Engineer: The target is a pentatricopeptide repeat-containing protein from Brassica.

Target sequence: MIILLQGEVHRLWEDECKKKEKLEDDEYRNVISSLFKLDDVEGAEKVYGEWKPDGPKLDLSIPGLLISRFCAERNELKVGELMSSIGKKRNGMHLRMVRAL

Starting nanobody, numbered sequentially like the target: QVQLVESGGGLVQPGGSLRLSCAASGISIRGNSVGWYRQAPGKQRELVARSNLSGNLYYADSVKGRFTISRDNDKSTVYLQMNSLKPEDTAVYYCNIRIVIIRTLRVVNSWGQGTQVTVSS

Predicted starting complex, target first:
């Protein structure tokens, strides 16, 4: 009885903690832009990595923020990685849309 | 810590106007999504108007052209100008601020206690 009750409370807590409100694309853009204004490039990249585009069209202005910053820094490696990441974001978006059906 | 206090509600005749205010304390409304919701008795709370982070305005179809959301960031105050009021607009109106925590990406919604709007002959 006590073990079952504790397990049920733990499961309910995990479910509640996993309920994460989805951010809109304009919210991701604003967070990334704000982190760049604070010169927190690592933070901006981390948020971009967590971004799950909200279809049906991919908002290219979001990777554009990072590409523009790294172009200004002449960081060709990062620009190339970002360009290739656009395809990954598009594929992930399409997969999520298919699974939602 | 974040508190929202609505005011400006009351009884008004059909076709009348009211201006709702929502004073925010404990946070600046600058750079946050703000909105007005309403709930009539026995119905679900519904979005009436929202001013999002990009400055884009959204209105429910039932209020388009009659209601205007605005904000004064210096006074940390959100407004809802309601014109051409109808009996169907009768509800408790709630102010909302939607906050995204930059470091965690979690959303915090803060709500006021509500102000009653009654449109009756």
């Amino acid at each position: 009885m006590i073990i079952l009750l504790q397990g049920e409370v733990h499961r309910l807590w995990e479910d509640e903690c996993k309920k994460k409100e989805k951010l809109e694309d304009d919210e991701y853009r604003n967070v990334i832009s704000s982190l760049f204004k604070l010169d927190d490039v690592e933070g901006a990249e981390k948020v971009y990595g967590e971004w799950k585009p909200d279809g049906p069209k991919l908002d290219l202005s979001i990777p554009g923020l990072l590409i523009s910053r790294f172009c200004a820094e002449r960081n060709e490696l990062k620009v190339g990685e970002l360009m290739s990441s656009i395809g990954k974001k598009r594929n992930g978006m399409h997969l999520r849309m298919v699974r939602a059906l | 810590q974040v508190q929202l206090v609505e005011s400006g509600g009351g009884l008004v005749q059909p076709g009348g106007s009211l201006r709702l205010s929502c004073a925010a304390s404990g946070i600046s409304i600058r750079g946050n999504s703000v909105g007005w919701y309403r709930q009539a008795p026995g119905k679900q709370r519904e979005l009436v108007a929202r001013s999002n982070l990009s400055g884009n305005l959204y209105y429910a179809d039932s209020v388009k052209g009659r209601f205007t959301i605005s904000r004064d960031n210096d006074k940390s105050t959100v407004y809802l100008q309601m014109n051409s009021l109808k009996p169907e607009d009768t509800a408790v109106y709630y102010c909302n601020i939607r906050i995204v925590i930059i470091r965690t990406l979690r959303v915090v919604n803060s709500w006021g206690q509500g102000t009653q709007v009654t449109v009756s002959s």

Analyst: Every structure and effect here comes from comparing computed models, not from measurement.

Engineer: What's the effect of the binder mutation p.Val100Trp on binding?

Analyst: Negative, by prediction. Val100 in CDR3 rests against target Leu23 and Glu27. The mutant has no reliable pose, so I can only infer that tryptophan is too bulky there.

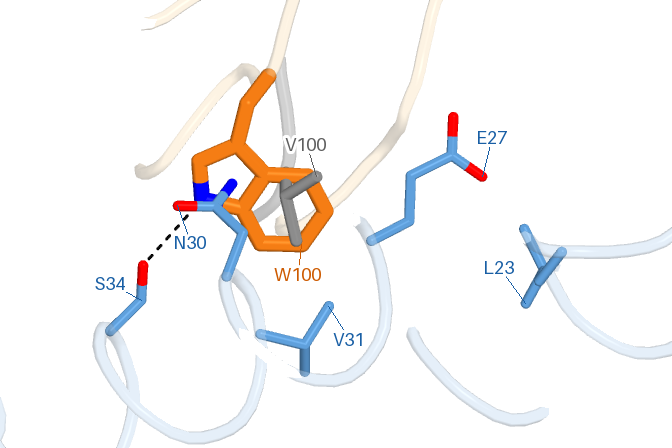
p.Val100Trp near target Leu23 and Glu27, with the old side chain gray, the new one orange and target residues blue. These views use one predicted model apiece and draw its polar contacts as dashes; the description keeps to bonds found in a majority of the models.

Engineer: With p.Arg98Ser + p.Arg103Pro + p.Leu105Lys, would binding suffer?

Analyst: Yes, predicted binding suffers badly. In CDR3, Arg98 forms salt bridges with target Glu21 and Glu27, Leu105 meets target Leu23, Val31 and Val47, and Arg103 has no stable partner. The mutant cannot be placed confidently. Removing salt bridges and putting charge on a hydrophobic patch are both plausible causes.

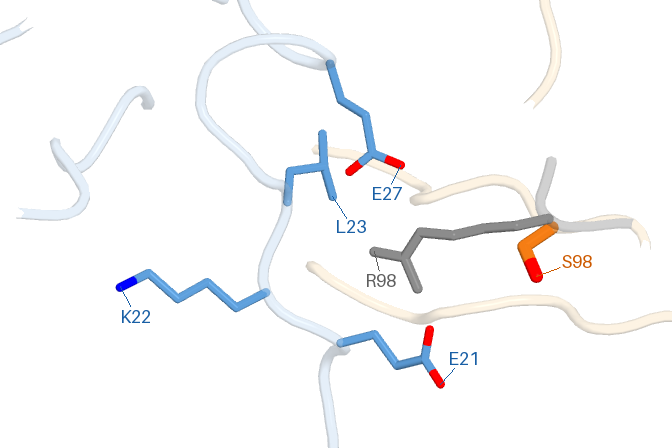
p.Arg98Ser, overlaid on the parent's pose, with target Glu21, Lys22 and Glu27.

Engineer: Judge p.Gly31Asn + p.Arg106His: does binding drop?

Analyst: No, it climbs in the model, and this becomes the parent. Neither position had a steady contact. Now Asn31 in CDR1 grazes target Asn30, and His106 in CDR3 leans on target Lys20. Histidine may suit that lysine better than a positive arginine does, but neither mutation is tested alone.

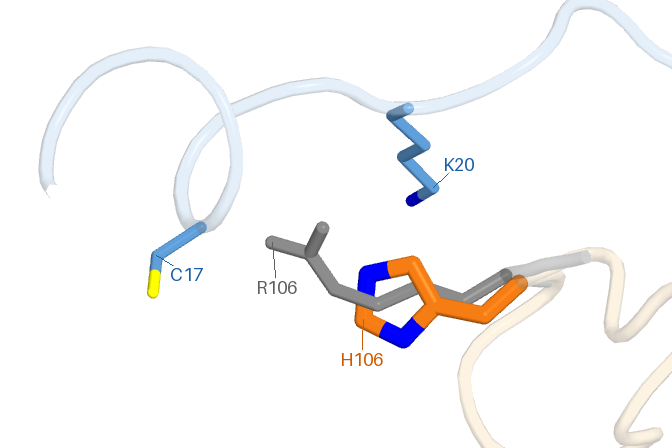
p.Arg106His with target Cys17 and Lys20.

Engineer: Does p.Asn52Thr + p.Leu53Phe do anything to binding at all?

Analyst: Yes, it weakens predicted binding. Both original CDR2 residues hydrogen-bond to target Asp26, Leu53 through its backbone, and the leucine also lies against target Asn30. The mutant's placement is uncertain, leaving the cause open.

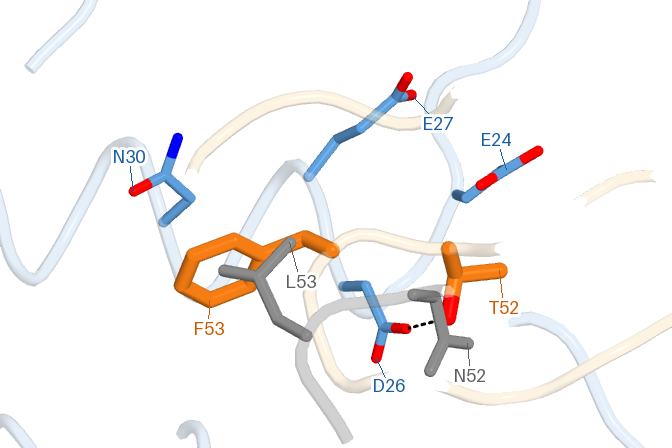
p.Asn52Thr + p.Leu53Phe with target Asp26 and Asn30.

Engineer: What happens when the binder carries p.Arg98Ser + p.Val100Tyr + p.Val107Ile?

Analyst: Binding is expected to deteriorate sharply, with no dependable pose. Binder Arg98 is removed again, while two CDR3 valines that touch target Leu23 grow larger. Crowding may compound the loss of charge pairing.

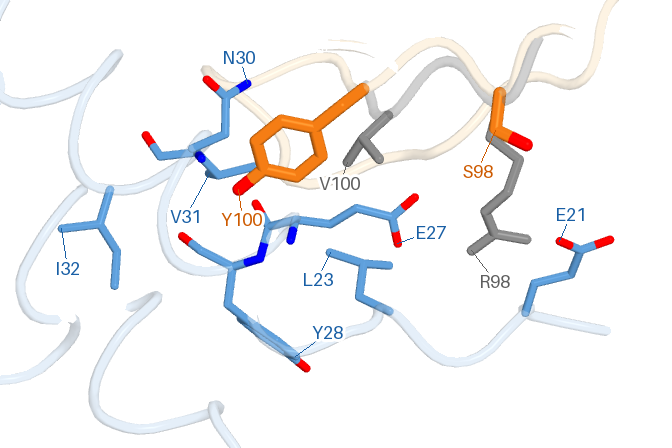
p.Arg98Ser + p.Val100Tyr, overlaid on the parent's pose, with target Glu21, Leu23 and Glu27.

Engineer: What's the effect of p.Ser33Leu?

Analyst: Negative, as modelled. Ser33 in CDR1 only brushes target Glu27. A larger, greasy side chain may fit poorly beside that acid, though there is no trustworthy pose to confirm it.

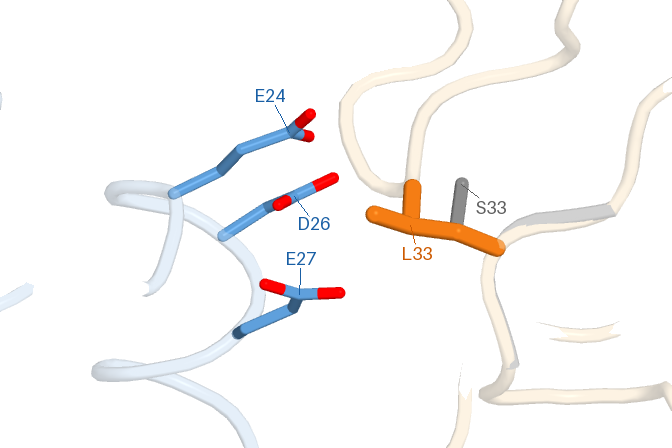
p.Ser33Leu, overlaid on the parent's pose, with target Glu24, Asp26 and Glu27.

Engineer: Would binding suffer with p.Ser33Asn + p.Leu53Lys?

Analyst: Yes, it is predicted to. Lysine might look attractive near target Asp26, but it replaces a leucine that fits against that residue and target Asn30. The new contacts are unresolved, and either mutation could be responsible.

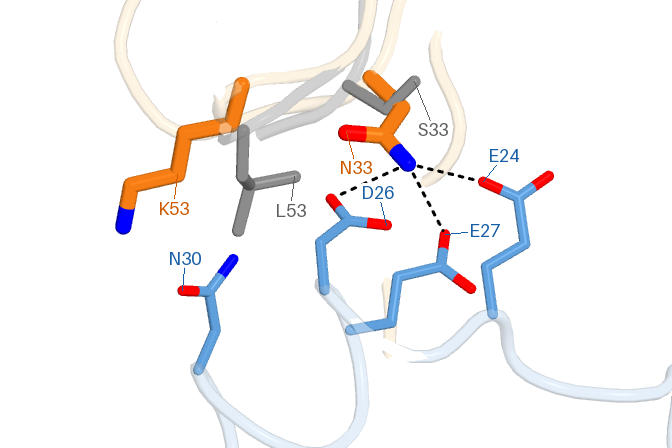
p.Ser33Asn + p.Leu53Lys with target Asp26, Glu27 and Asn30.

Engineer: Judge p.Leu53Lys + p.Arg103Val: does binding drop?

Analyst: Yes, computed binding drops steeply, and no convincing pose emerges. Binder Lys53 appears in both this mutant and the previous one, which suggests the leucine matters without proving it.

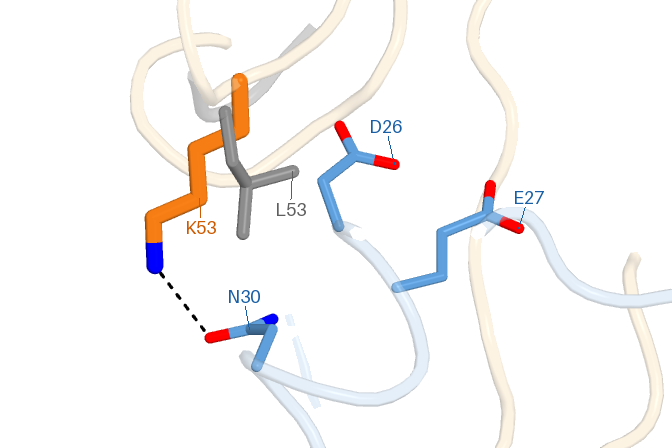
p.Leu53Lys with target Asp26, Glu27 and Asn30.

Engineer: Does p.Asn52Trp + p.Arg98Asn + p.Ile102Met do anything?

Analyst: Yes, it greatly weakens modelled binding. It replaces the side chains that bond to target Asp26, pair with Glu21 and Glu27, and cover Val31 and Leu35, respectively. The pose is unreliable, but losing binder Arg98 is a recurring suspect.

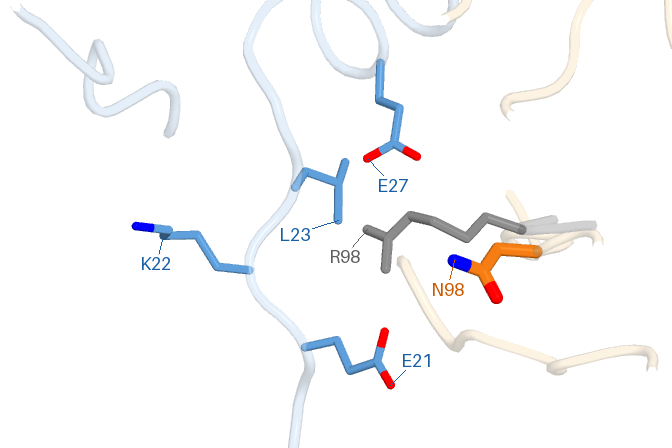
p.Arg98Asn, overlaid on the parent's pose, with target Glu21, Lys22 and Glu27.

Engineer: What happens with p.Val107Ala?

Analyst: Binding is expected to improve, and this is the new parent. Binder Val107 sat against target Glu21 and Leu23, whereas alanine makes a backbone-to-backbone hydrogen bond with that glutamate. The smaller side chain probably lets the chains approach. The pose shifts, bringing binder Leu105 onto target Glu50 while giving up two hydrogen bonds to target Asp26 and the contact with target Leu35.

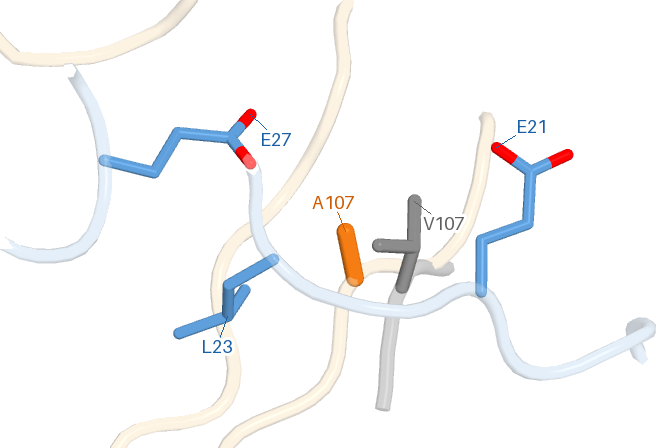
p.Val107Ala, with the old binder overlaid on the new pose, beside target Glu21 and Leu23.

Engineer: Briefly, what's the effect of p.Arg50Gly + p.Ser54Gly + p.Arg98Lys?

Analyst: Strongly negative, by prediction. The CDR2 glycines remove side chains that form a salt bridge with target Glu24 and a hydrogen bond with target Arg29. Binder Lys98 keeps the charge but lacks arginine's spread of hydrogen-bond donors. The pose is uncertain, and these effects cannot be separated.

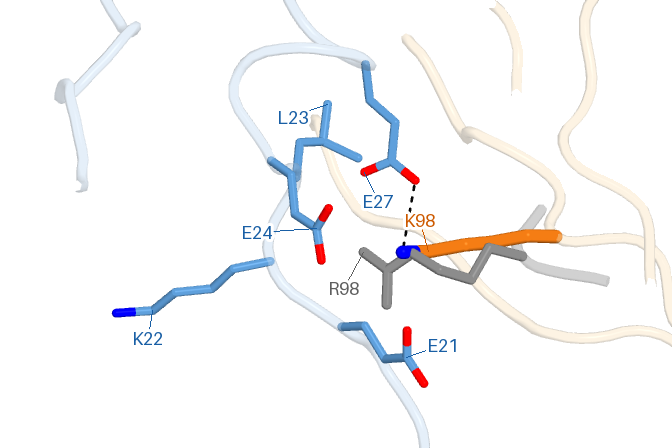
p.Arg98Lys with target Glu21, Lys22, Glu24 and Glu27.

Engineer: Would binding suffer with p.Ser54Thr + p.Val100Leu?

Analyst: Yes, in the model it would. Binder Thr54 only skims target Arg29, where serine made a hydrogen bond. Binder Leu100 keeps target Glu27 but loses Leu23, and binder Leu53 stops packing against target Asp26. Even conservative swaps seem able to disturb this fit.

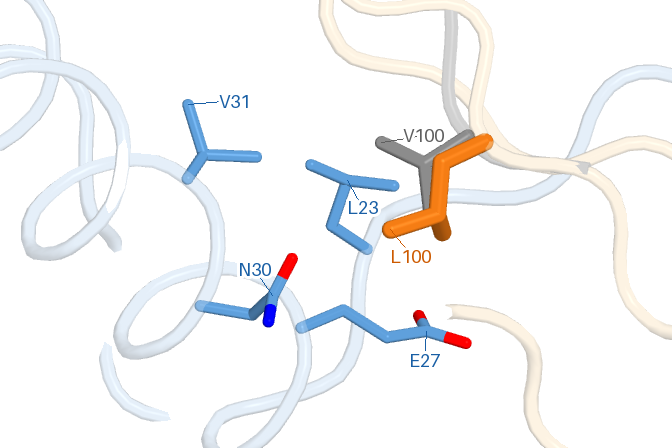
p.Val100Leu with target Leu23 and Glu27.

Engineer: Judge p.Ile102Glu + p.His106Leu: does binding drop?

Analyst: Yes, predicted binding drops. Binder Ile102 covered target Val31, while glutamate finds no lasting partner, plausibly because charge suits that nonpolar spot poorly. Binder Leu106 still meets target Lys20, as Ile101 of the binder now does, but the salt bridge from binder Arg50 to target Glu24 disappears.

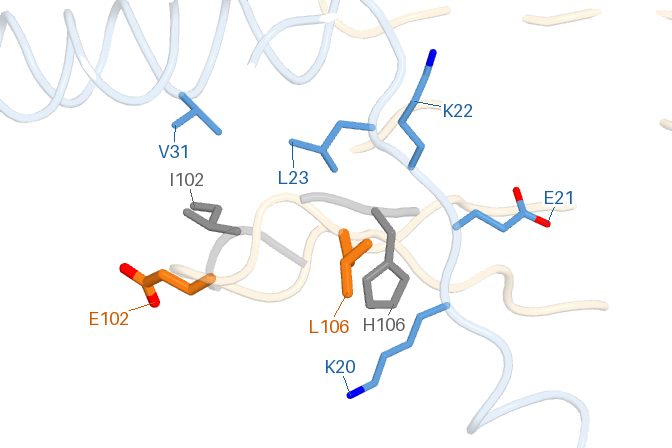
p.Ile102Glu + p.His106Leu with target Lys20 and Val31.

Engineer: Does p.Asn31Gly + p.Ser33Ala + p.Ala107Val do anything?

Analyst: Yes, it weakens computed binding severely. Binder Val107 touches target Glu21 without the backbone hydrogen bond, and binder Ala33 loses light contacts with target Asp26 and Glu27. The pose shifts, and gains such as a salt bridge from binder Arg103 to target Asp40 do not compensate. This fits the earlier preference for Ala107, though the CDR1 mutations may contribute.

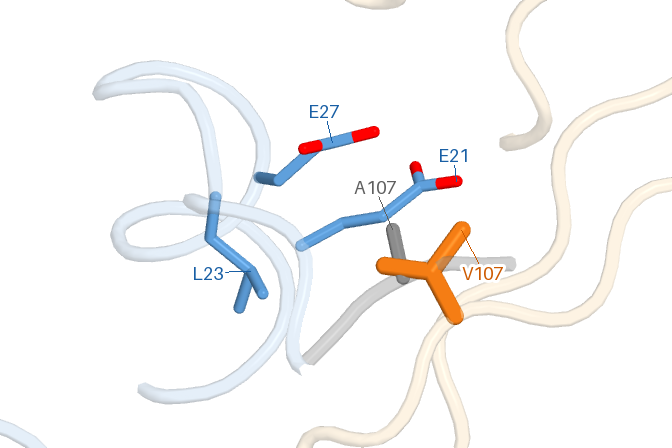
p.Ala107Val with target Glu21 and Leu23.

Engineer: What happens with p.Leu53Tyr + p.Ala107Gly?

Analyst: Binding is expected to deteriorate greatly. Binder Gly107 keeps the backbone bond to target Glu21. In a shifted pose, binder Tyr53 touches target Met1 and Asn30 but loses leucine's hold on Asp26 and Glu27, and binder Arg50 loses its salt bridge. That points toward the tyrosine, although glycine's flexibility could also cost something.

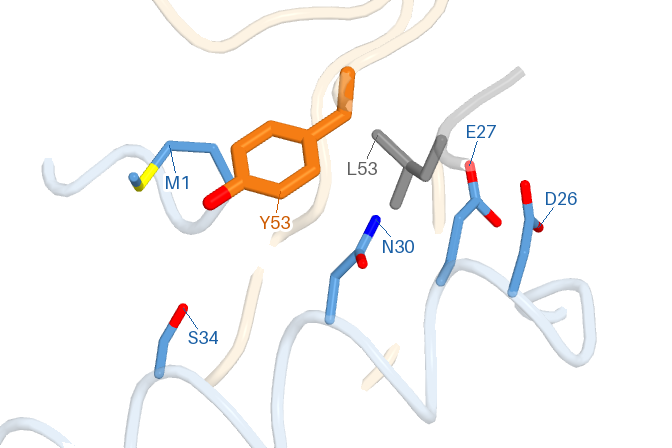
p.Leu53Tyr with target Met1, Asp26, Glu27 and Asn30.

Engineer: What's the effect of p.Asn52Arg + p.Ser54Tyr + p.Asn109Leu?

Analyst: Positive, by prediction, so this becomes the parent. Binder Ser54 hydrogen-bonded to target Arg29. Tyrosine instead spreads across target Asp26, Arg29 and Asn30, and bonds to the Asn30 backbone. Binder Arg52 only grazes target Glu24 and Asp26, while binder Leu109 trades a hydrogen bond to target Glu21 for packing. The pose shifts, and binder Arg98 loses its bridge to that glutamate. The ring's broad contact is a likely benefit, but it is not isolated.

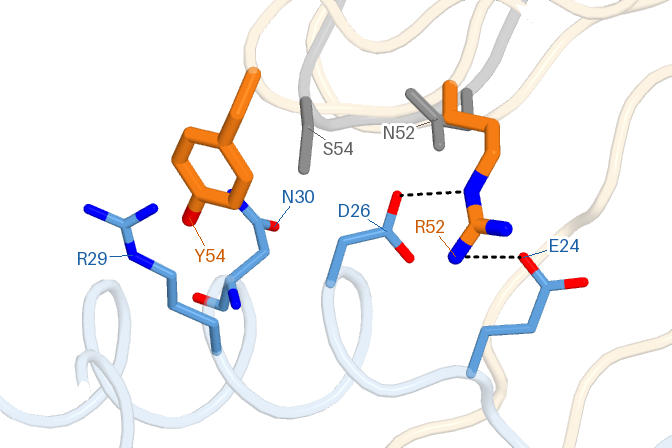
p.Asn52Arg + p.Ser54Tyr with target Glu24, Asp26, Arg29 and Asn30.

Engineer: Which design is best overall?

Analyst: That one, carrying p.Gly31Asn + p.Asn52Arg + p.Ser54Tyr + p.Arg106His + p.Val107Ala + p.Asn109Leu. Its predicted binding is far better than the starting design's, with moderate confidence in the interface.

Its sequence: QVQLVESGGGLVQPGGSLRLSCAASGISIRNNSVGWYRQAPGKQRELVARSRLYGNLYYADSVKGRFTISRDNDKSTVYLQMNSLKPEDTAVYYCNIRIVIIRTLHAVLSWGQGTQVTVSS

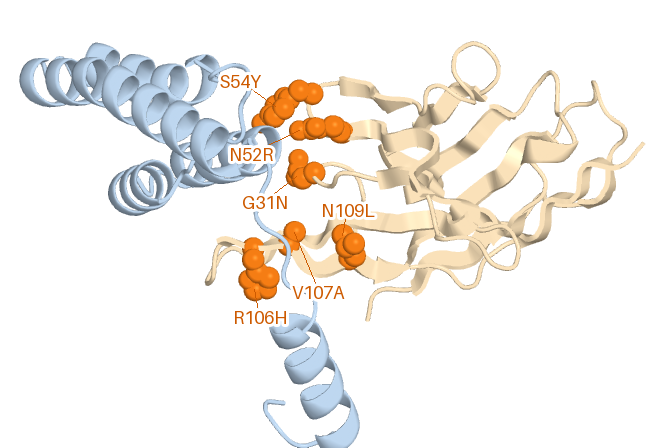
The final complex, with the target pale blue, the binder pale orange and side chains that differ from the start as orange spheres.

Engineer: What does this target want from a binder?

Analyst: In CDR3, the predictions favor Arg98, which ends up pairing with target Glu24 and Glu27 and bonding to the target's Lys22 backbone. They favor aliphatic side chains at binder positions 100, 102 and 105, covering target Leu23, Val31 and Val47. The clearest single gain is a small alanine at 107, whose backbone meets target Glu21.

In CDR2, they favor Leu53 and Tyr54 against the target helix bearing Asp26, Arg29 and Asn30. Binder Tyr54, Asn31, His106 and Leu109 all make contacts, but are supported only in combination.

The predictions argue against tryptophan at binder position 100 and leucine at 33. On the less direct evidence of combined mutations, they also disfavor replacing Arg98 or Leu53, or putting charge at 102 or 105.